Designing a minibinder against Roseomonas IalB

The site on the invasion protein IalB from Roseomonas is mostly a face of β-strands, where aromatic and aliphatic side chains lie among arginines and small polar residues, with loops at the edge. A binder has to cover the hydrophobic surface while accommodating the charges and hydrogen-bonding groups beside it. All structures and effects on binding described here are computational predictions, not measurements.

Target sequence: MSGERSSRWRIAAVLLSCVPALLAPGGKAAADTAWTRRAGAWSVSLYLGERGDAWCGWTTMWTDATGGLGRSLSLQMRGAEAILFLFLEGAGTNALSPRSELALSIDGLREVALADLVRSLPNGFLMARGVLAADAGERVRLVARLAAASSIELTMPGGGTWPIPATGLAQTAPALGRCLAEMEAPGPPR

Starting binder sequence: DDDRLKALLDGLLDITDSEFRNFVEEHLINWVEKHGSEKGRELLEAYRRRKRRRDDDDDDDDDE

Here is the predicted structure of the unmutated complex.
């Protein structure tokens, strides 16, 4: 695999901020990240793939124990879809398997994704994903609900209920709108 | 936590879905930058070298 195309897409976020430890300027948190905007517990990133494709991530990371590596949830948006990605400390090897329900309750209303990839990792970590919005209409509605959300919970078979931070969703939603527009804009291959 | 970080990083090298791997990498990078030890930063740097070396081995005949 040629690494040069990946290097060519490495965009250092142009942040002249003198706040060094407080912000991770749209740097190299993930390969080929074009920019990141953060507010509260959430962030929006535009990612650039090796084939010149682009996608958006709306991501939160949290901990409930000071000694842990934590948890994250991301909605990865490519094409017309929104795919729920989970990385969860403490989820273990509970009865989660492909086709298990990943339920995101947003202000009491459930959105369900069927897991289509599940990986158990050492020390009680779980990686899982599933499609939460399968088309543009579903995605617009999902984004609007999240942007207005006060309470979010994740529920999985055998895994209990996980409160998800909601602070920053409203504030990052405009950046997500810009990211989706940039992701969908026609342009020469990069 | 350093041992757990290493085990996770080693496991990521085996993940073939790049978007999924990228998502978890981003989490661990942010964790190390915010909460990690000097050992955690060393582990992350070593992971990046192993990932880069693996990618370079796959690209060693660069289309010639």
């Amino acid at each position: 695999m040629s690494g040069e195309r990946s290097s060519r897409w490495r965009i250092a976020a142009v942040l002249l901020s003198c706040v060094p430890a407080l912000l991770a300027p749209g740097g190299k948190a993930a390969a080929d990240t074009a920019w990141t905007r953060r507010a509260g517990a959430w962030s929006v990133s535009l990612y650039l793939g090796e084939r010149g494709d682009a996608w958006c991530g709306w991501t939160t990371m949290w901990t409930d124990a000071t000694g842990g590596l934590g948890r994250s949830l991301s909605l990865q948006m490519r094409g017309a879809e929104a795919i729920l990605f989970l990385f969860l400390e403490g989820a273990g090897t509970n009865a989660l398997s492909p086709r298990s329900e990943l339920a995101l309750s947003i202000d009491g209303l459930r959105e369900v994704a069927l897991a289509d990839l599940v990986r158990s990792l050492p020390n009680g970590f779980l990686m899982a994903r599933g499609v939460l919005a399968a088309d543009a209409g579903e995605r617009v509605r999902l984004v609007a609900r999240l942007a207005a959300a006060s309470s979010i919970e994740l529920t999985m078979p055998g895994g209990g209920t996980w409160p998800i931070p909601a602070t920053g969703l409203a504030q990052t939603a405009p950046a997500l709108g810009r990211c989706l527009a940039e992701m969908e804009a026609p342009g020469p291959p990069r | 936590d350093d041992d757990r970080l290493k085990a996770l990083l080693d496991g990521l090298l085996d993940i073939t879905d790049s978007e999924f791997r990228n998502f978890v990498e981003e989490h661990l990078i942010n964790w190390v930058e915010k909460h990690g030890s000097e050992k955690g930063r060393e582990l992350l740097e070593a992971y990046r070298r192993r990932k880069r070396r693996r990618d370079d081995d796959d690209d060693d005949d660069d289309d010639e």

The 64-residue binder lays its second helix across the strands, with Phe20, Phe23, Val24 and His27 facing the target. Its first helix adds contacts through Arg4, Ala7 and Leu8. Each design below is made from the best design so far and compared with it.

Design 1. R53A removes an arginine from the binder's third helix that has no lasting contact with IalB. Predicted affinity is essentially unchanged. Alanine makes no contact either, although the pose shifts and binder Ala7 leaves target Pro122. The starting design is retained.

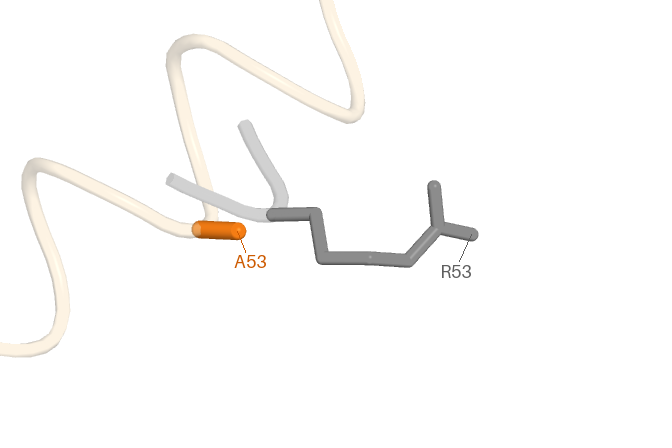
R53A, with no target residue near enough to draw; in the close-ups, old side chains are gray, new ones orange and target residues blue. The close-ups each come from a single predicted structure, whose polar contacts are dashed; the description keeps to bonds found in a majority of the models.

Design 2. D59Q neutralizes an aspartate in the binder's acidic tail, also free of persistent target contacts. The predicted effect is neutral. Gln59 stays off the interface, and a shift in pose costs the contacts of binder Arg4 with target Asn123 and binder Phe20 with target Phe85. The substitution is not kept.

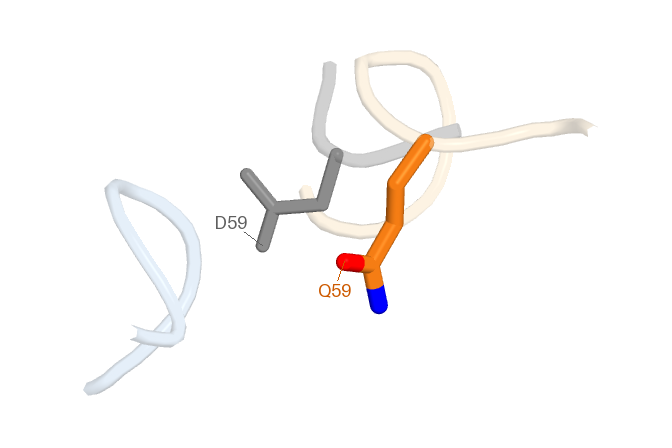
D59Q, with the old binder laid onto the new pose and no target residue near enough to draw.

Design 3. H27E replaces a second-helix histidine that rests against target Met61, Gly70, Arg71, Ser72 and Phe87 and hydrogen-bonds to Ser72 and the Leu69 backbone. This is expected to reduce affinity sharply. The variant cannot be placed reliably, so its contacts are unknown. Histidine offers a flat ring and can donate hydrogen bonds, whereas glutamate normally only accepts them and is costly to bury, which probably explains the loss. His27 stays.

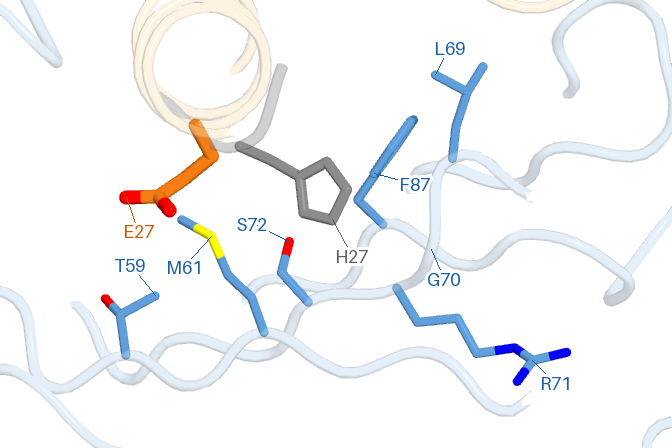
H27E, laid onto the earlier pose, beside target Met61, Leu69, Gly70, Arg71, Ser72 and Phe87.

Design 4. F20E/V24L changes neighboring turns of the second helix. Binder Phe20 lies against target Phe85, Leu117, Met127 and Ala128, and Val24 against Phe87 and Met127. The predicted effect is positive, and this becomes the best design so far. Glu20 still contacts Leu117 and Met127 and forms salt bridges with target Arg119 and Arg129, while Leu24 extends its reach to Leu121. As the pose shifts, binder Asn22 meets target Ala31, Tyr47 and Trp55, and binder Asp17 loses its salt bridge to Arg129. Charge pairing and fuller hydrophobic packing may both help, but their shares cannot be separated.

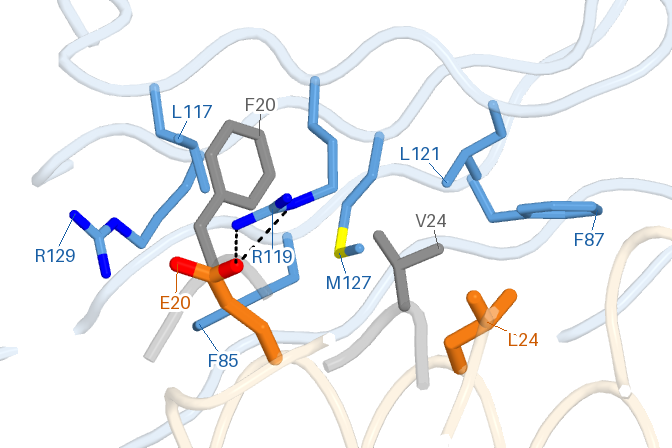
F20E/V24L among target Phe85, Phe87, Leu117, Arg119, Leu121, Met127 and Arg129.

Design 5. E20L/R21I replaces the binder glutamate paired with target Arg119 and Arg129, along with an arginine that only grazes target Ala29 and Ala30. The predicted effect is strongly negative. Leu20 contacts target Phe85, Leu117 and Met127 but cannot form salt bridges, and Ile21 finds no partner. The pose moves, taking binder Asn22 away from target Ala31 and Trp55. Lost charge pairing is a plausible cause, though the starting design manages with Phe20, and a β-branched isoleucine could also disturb the helix. Both substitutions are dropped.

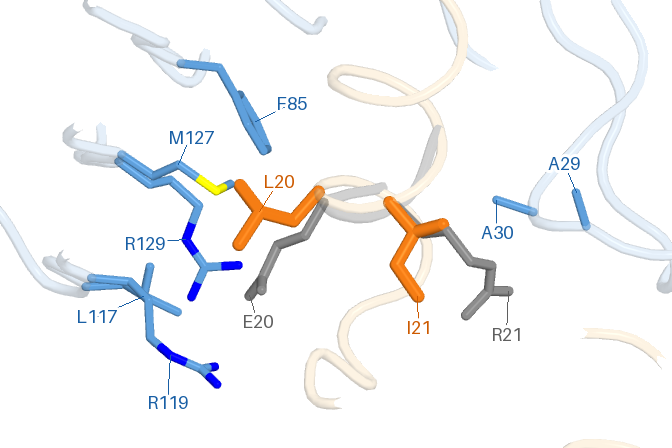
E20L/R21I near target Ala29, Ala30, Phe85, Leu117, Arg119, Met127 and Arg129.

Design 6. S18Y puts a large aromatic residue near the start of the second helix, where serine does not engage the target. No appreciable change in affinity is expected. Tyr18 reaches target Ala31, Gly49 and Trp55, while binder Lys34 loses touch with target Met61. The added surface apparently brings no net benefit, and Ser18 remains.

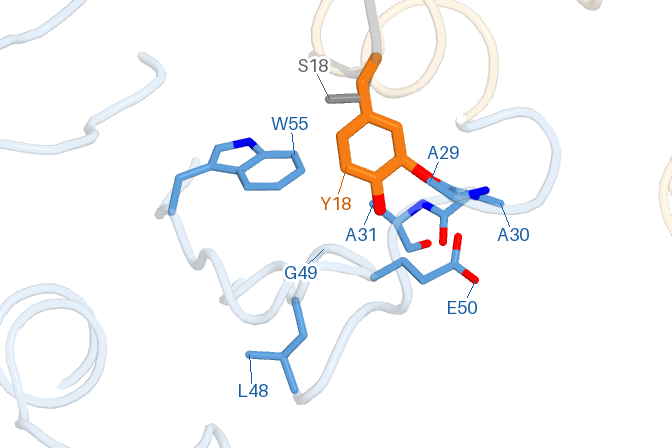
S18Y beside target Ala31, Gly49, Trp55 and their neighbors.

Design 7. D55E lengthens a third-helix acid that brushes target Lys28. Predicted affinity stays about level. Glu55 comes close to the like-charged target Glu50, and binder Glu19 gains packing against target Arg78. Any repulsion at this edge seems mild or offset, and the substitution is set aside.

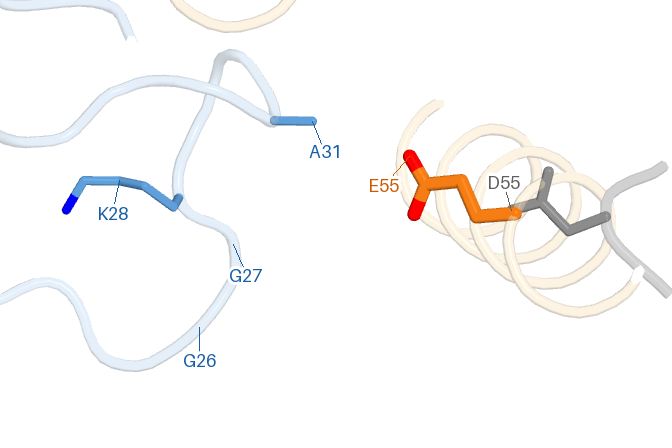
D55E near target Gly26, Gly27, Lys28 and Ala31.

Design 8. E19Q swaps an acid for its amide at a second-helix position that contacts target Trp55 and forms a salt bridge with Arg78. It is expected to enhance affinity, and it joins F20E/V24L in the best design so far. In a shifted pose, Gln19 hydrogen-bonds to Arg78 and lies against both Trp55 and Phe85, while binder His27 and Lys34 lose contact with target Met61. A neutral amide is probably easier to bury between aromatic rings than a carboxylate, and it still gives the arginine a partner.

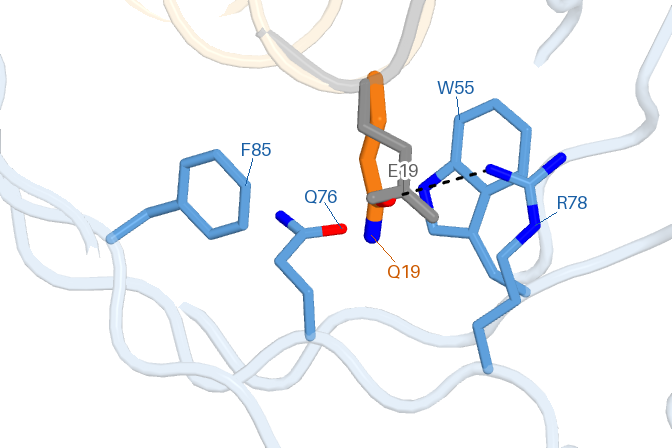
E19Q among target Trp55, Gln76, Arg78 and Phe85.

Design 9. R4E/R53A reverses the charge of binder Arg4, which pairs with target Glu89 and contacts Asn123 and Phe125, and trims the non-contacting Arg53. The predicted effect is negligible. Glu4 loses the salt bridge but keeps the other contacts and adds target Leu69, and binder Asp1 gains a backbone hydrogen bond to target Gly67. The salt bridge appears dispensable, or else these gains compensate for it. Neither substitution is carried forward.

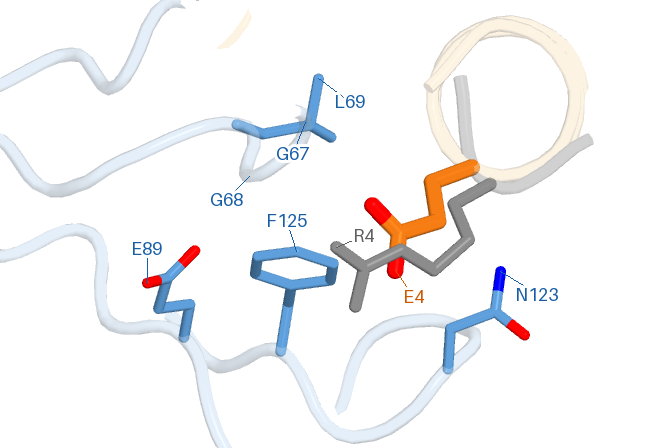
R4E near target Gly67, Gly68, Leu69, Glu89, Asn123 and Phe125.

Design 10. E26D/R49V shortens a second-helix glutamate that hydrogen-bonds to target Tyr47 and contacts Tyr47 and Met61, and replaces a third-helix arginine outside the interface. Affinity is expected to hold steady. Asp26 gives up Met61 but preserves both the hydrogen bond and the packing with Tyr47, and Val49 makes no contact. Either acid seems able to serve the tyrosine, so the best design so far stands.

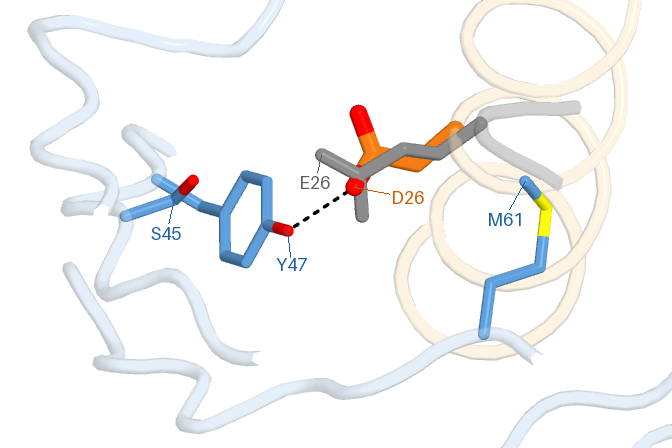
E26D beside target Ser45, Tyr47 and Met61.

Design 11. N30R/R53A enlarges a second-helix asparagine that touches target Met61, again with alanine in place of the non-contacting Arg53. The predicted effect is neutral. Arg30 keeps Met61 and hydrogen-bonds to target Ser43, but also approaches target Arg38. The new bond and the charge repulsion may cancel, and the pair is not adopted.

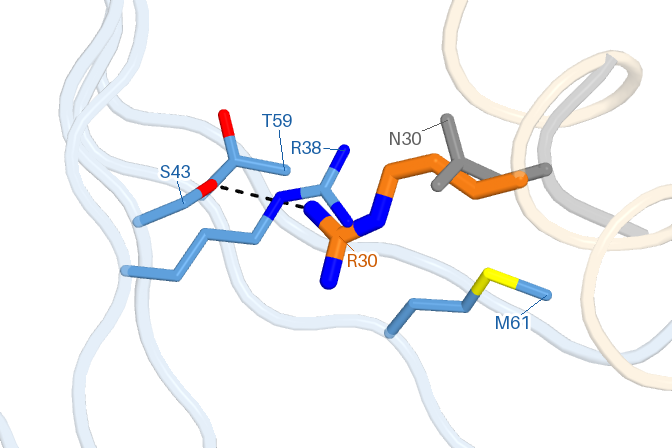
N30R among target Arg38, Ser43, Thr59 and Met61.

Design 12. H35S/D56R shrinks a histidine at the end of the second helix, in contact with the target loop at Thr63 and Ala65, and reverses a third-helix charge away from the interface. Little change in affinity is predicted. Neither Ser35 nor Arg56 holds a target contact, which suggests that this loop contact contributes little. Neither is kept.

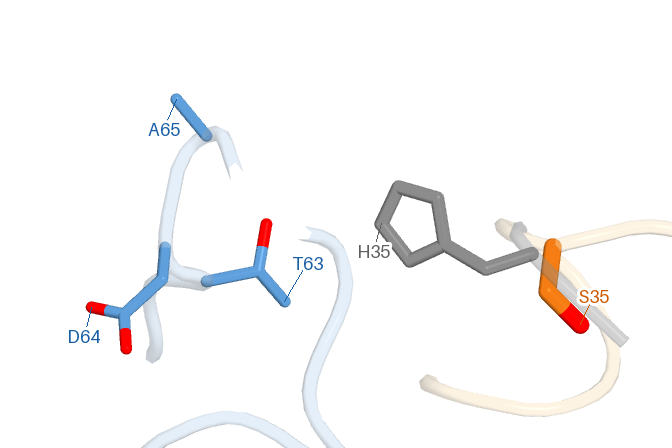
H35S next to target Thr63, Asp64 and Ala65.

Design 13. E26L/D55L replaces binder Glu26, the partner of target Tyr47 and Met61, and Asp55, which has no stable target contact in the best design so far. The pair is expected to reduce affinity and is discarded. Leu26 loses the Tyr47 hydrogen bond and only skims target Ser45 and Thr59, while Leu55 makes no contact. Since Asp26 keeps that bond and is tolerated, its loss is the likelier cause, although Leu55 is not tested alone.

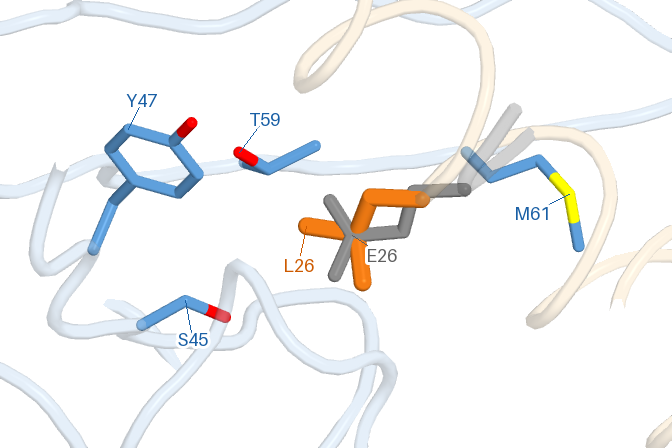
E26L near target Ser45, Tyr47, Thr59 and Met61.

Design 14. H35S is now made by itself, replacing the binder histidine that meets target Thr63 and Ala65. Predicted affinity is much the same. Ser35 again leaves the loop, and binder His27 regains target Met61, as it does in several other designs. Position 35 thus appears not to need its ring, but serine offers no advantage and is not retained.

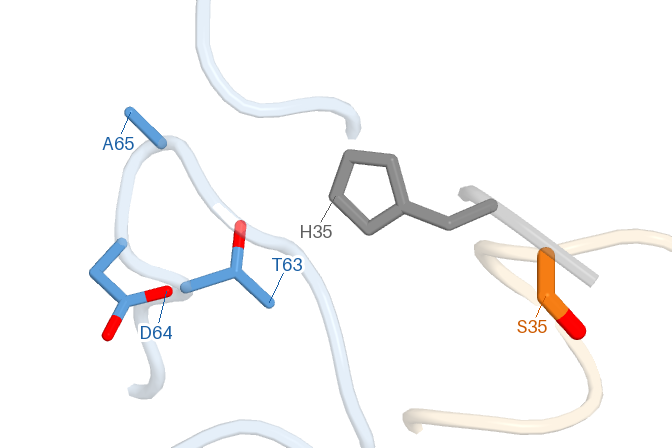
H35S alone, beside target Thr63, Asp64 and Ala65.

Design 15. A7D/D55R adds an acid to the first helix, where Ala7 touches target Pro122, and reverses the charge of the non-contacting Asp55. No net effect on affinity is expected. Asp7 keeps Pro122 and hydrogen-bonds to target Asn123, while Arg55 reaches target Ala29. These peripheral contacts may be too exposed to water to add much, and the best design so far is unchanged.

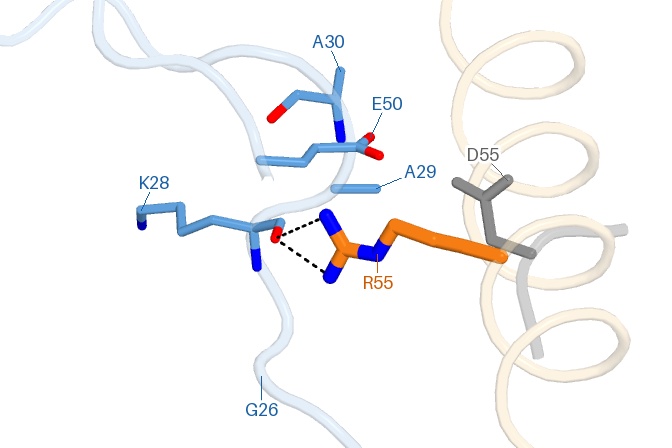
D55R near target Gly26, Lys28, Ala29, Ala30 and Glu50.

Design 16. Q19W/N22L makes two second-helix amides hydrophobic. Binder Gln19 contacts target Trp55 and Phe85 and hydrogen-bonds to Arg78, and Asn22 contacts target Ala31, Tyr47 and Trp55. The predicted effect is negative. Trp19 spreads over Trp55, Arg78, Ile83 and Phe85 without the hydrogen bond, and Leu22 adds target Asp32 to its contacts. Binder Ile15 loses its packing with target Arg119, as does binder Glu26 with Tyr47. The lost bond or the extra bulk could be responsible, and neither substitution can be singled out. Both amides stay.

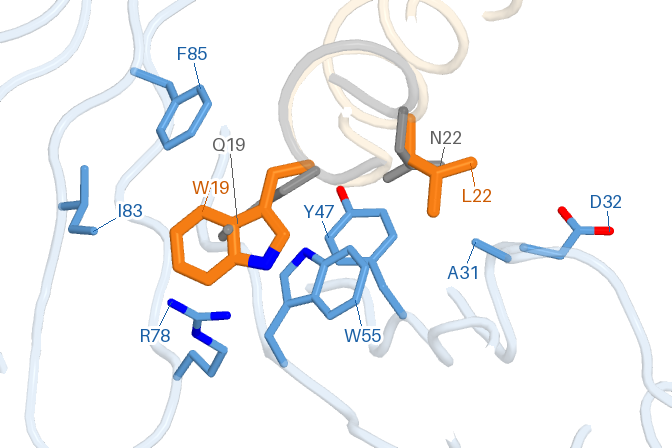
Q19W/N22L among target Ala31, Asp32, Tyr47, Trp55, Arg78, Ile83 and Phe85.

Design 17. I15W/W31M changes a binder loop isoleucine lying against target Arg119, and a second-helix tryptophan that contacts target Leu69 and hydrogen-bonds to the Gly68 backbone. A large reduction in affinity is expected, so neither is kept. Trp15 contacts Arg119 and Leu121, while Met31 contacts Thr63 and Leu69 but lacks the hydrogen bond. Binder Leu8, Glu20 and Leu24 lose packing with target Phe87, Leu117 and Leu121, respectively. Trp15 may crowd the hydrophobic center, Met31 may loosen the hold on the loop, or both.

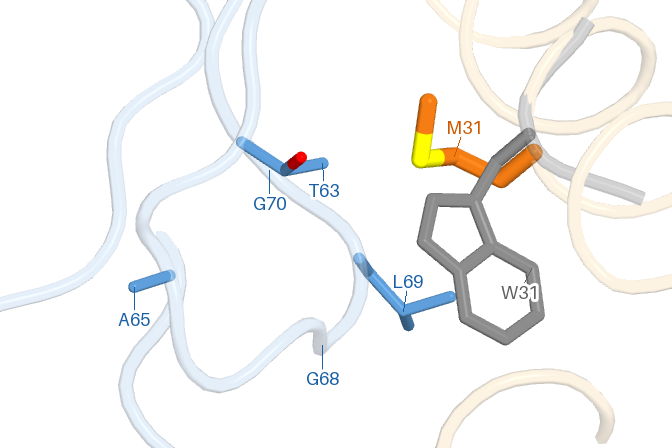
W31M beside target Thr63, Ala65, Gly68, Leu69 and Gly70.

The best design overall is design 8, which carries E19Q/F20E/V24L. Its interface is confidently modelled, and its predicted affinity is far better than that of the starting design.

Final binder sequence: DDDRLKALLDGLLDITDSQERNFLEEHLINWVEKHGSEKGRELLEAYRRRKRRRDDDDDDDDDE

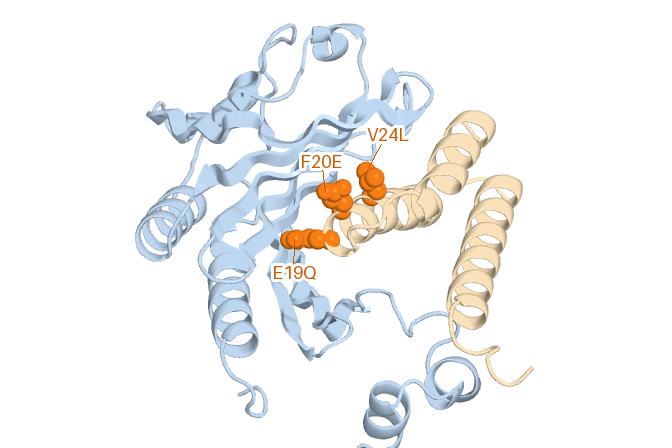
The final complex, with the target in pale blue, the binder in pale orange and side chains that differ from the start as orange spheres.

The predictions favor a binder whose second helix combines hydrophobic packing with well-matched polar groups. Binder Leu8, Phe23 and Leu24 cover the target patch formed by Phe85, Phe87, Leu121, Phe125 and Met127, although positions 8 and 23 were never varied. Around them, the favored residues are a neutral amide at 19, between the target's aromatic rings and Arg78, and histidine at 27, bonded to target Ser72 and the Leu69 backbone. Evidence from paired substitutions also supports glutamate at 20 for target Arg119 and Arg129, leucine at 24, either acid at 26 for target Tyr47, and keeping Ile15, Asn22 and Trp31.

The predictions argue against glutamate at 27 and against trading the polar partners at 19, 20, 26 or 31 for side chains that only pack, though each such trade came with a second substitution. The changes tried at binder positions 4, 7, 18, 30 and 35 bring no predicted gain, nor do those in the third helix and tail.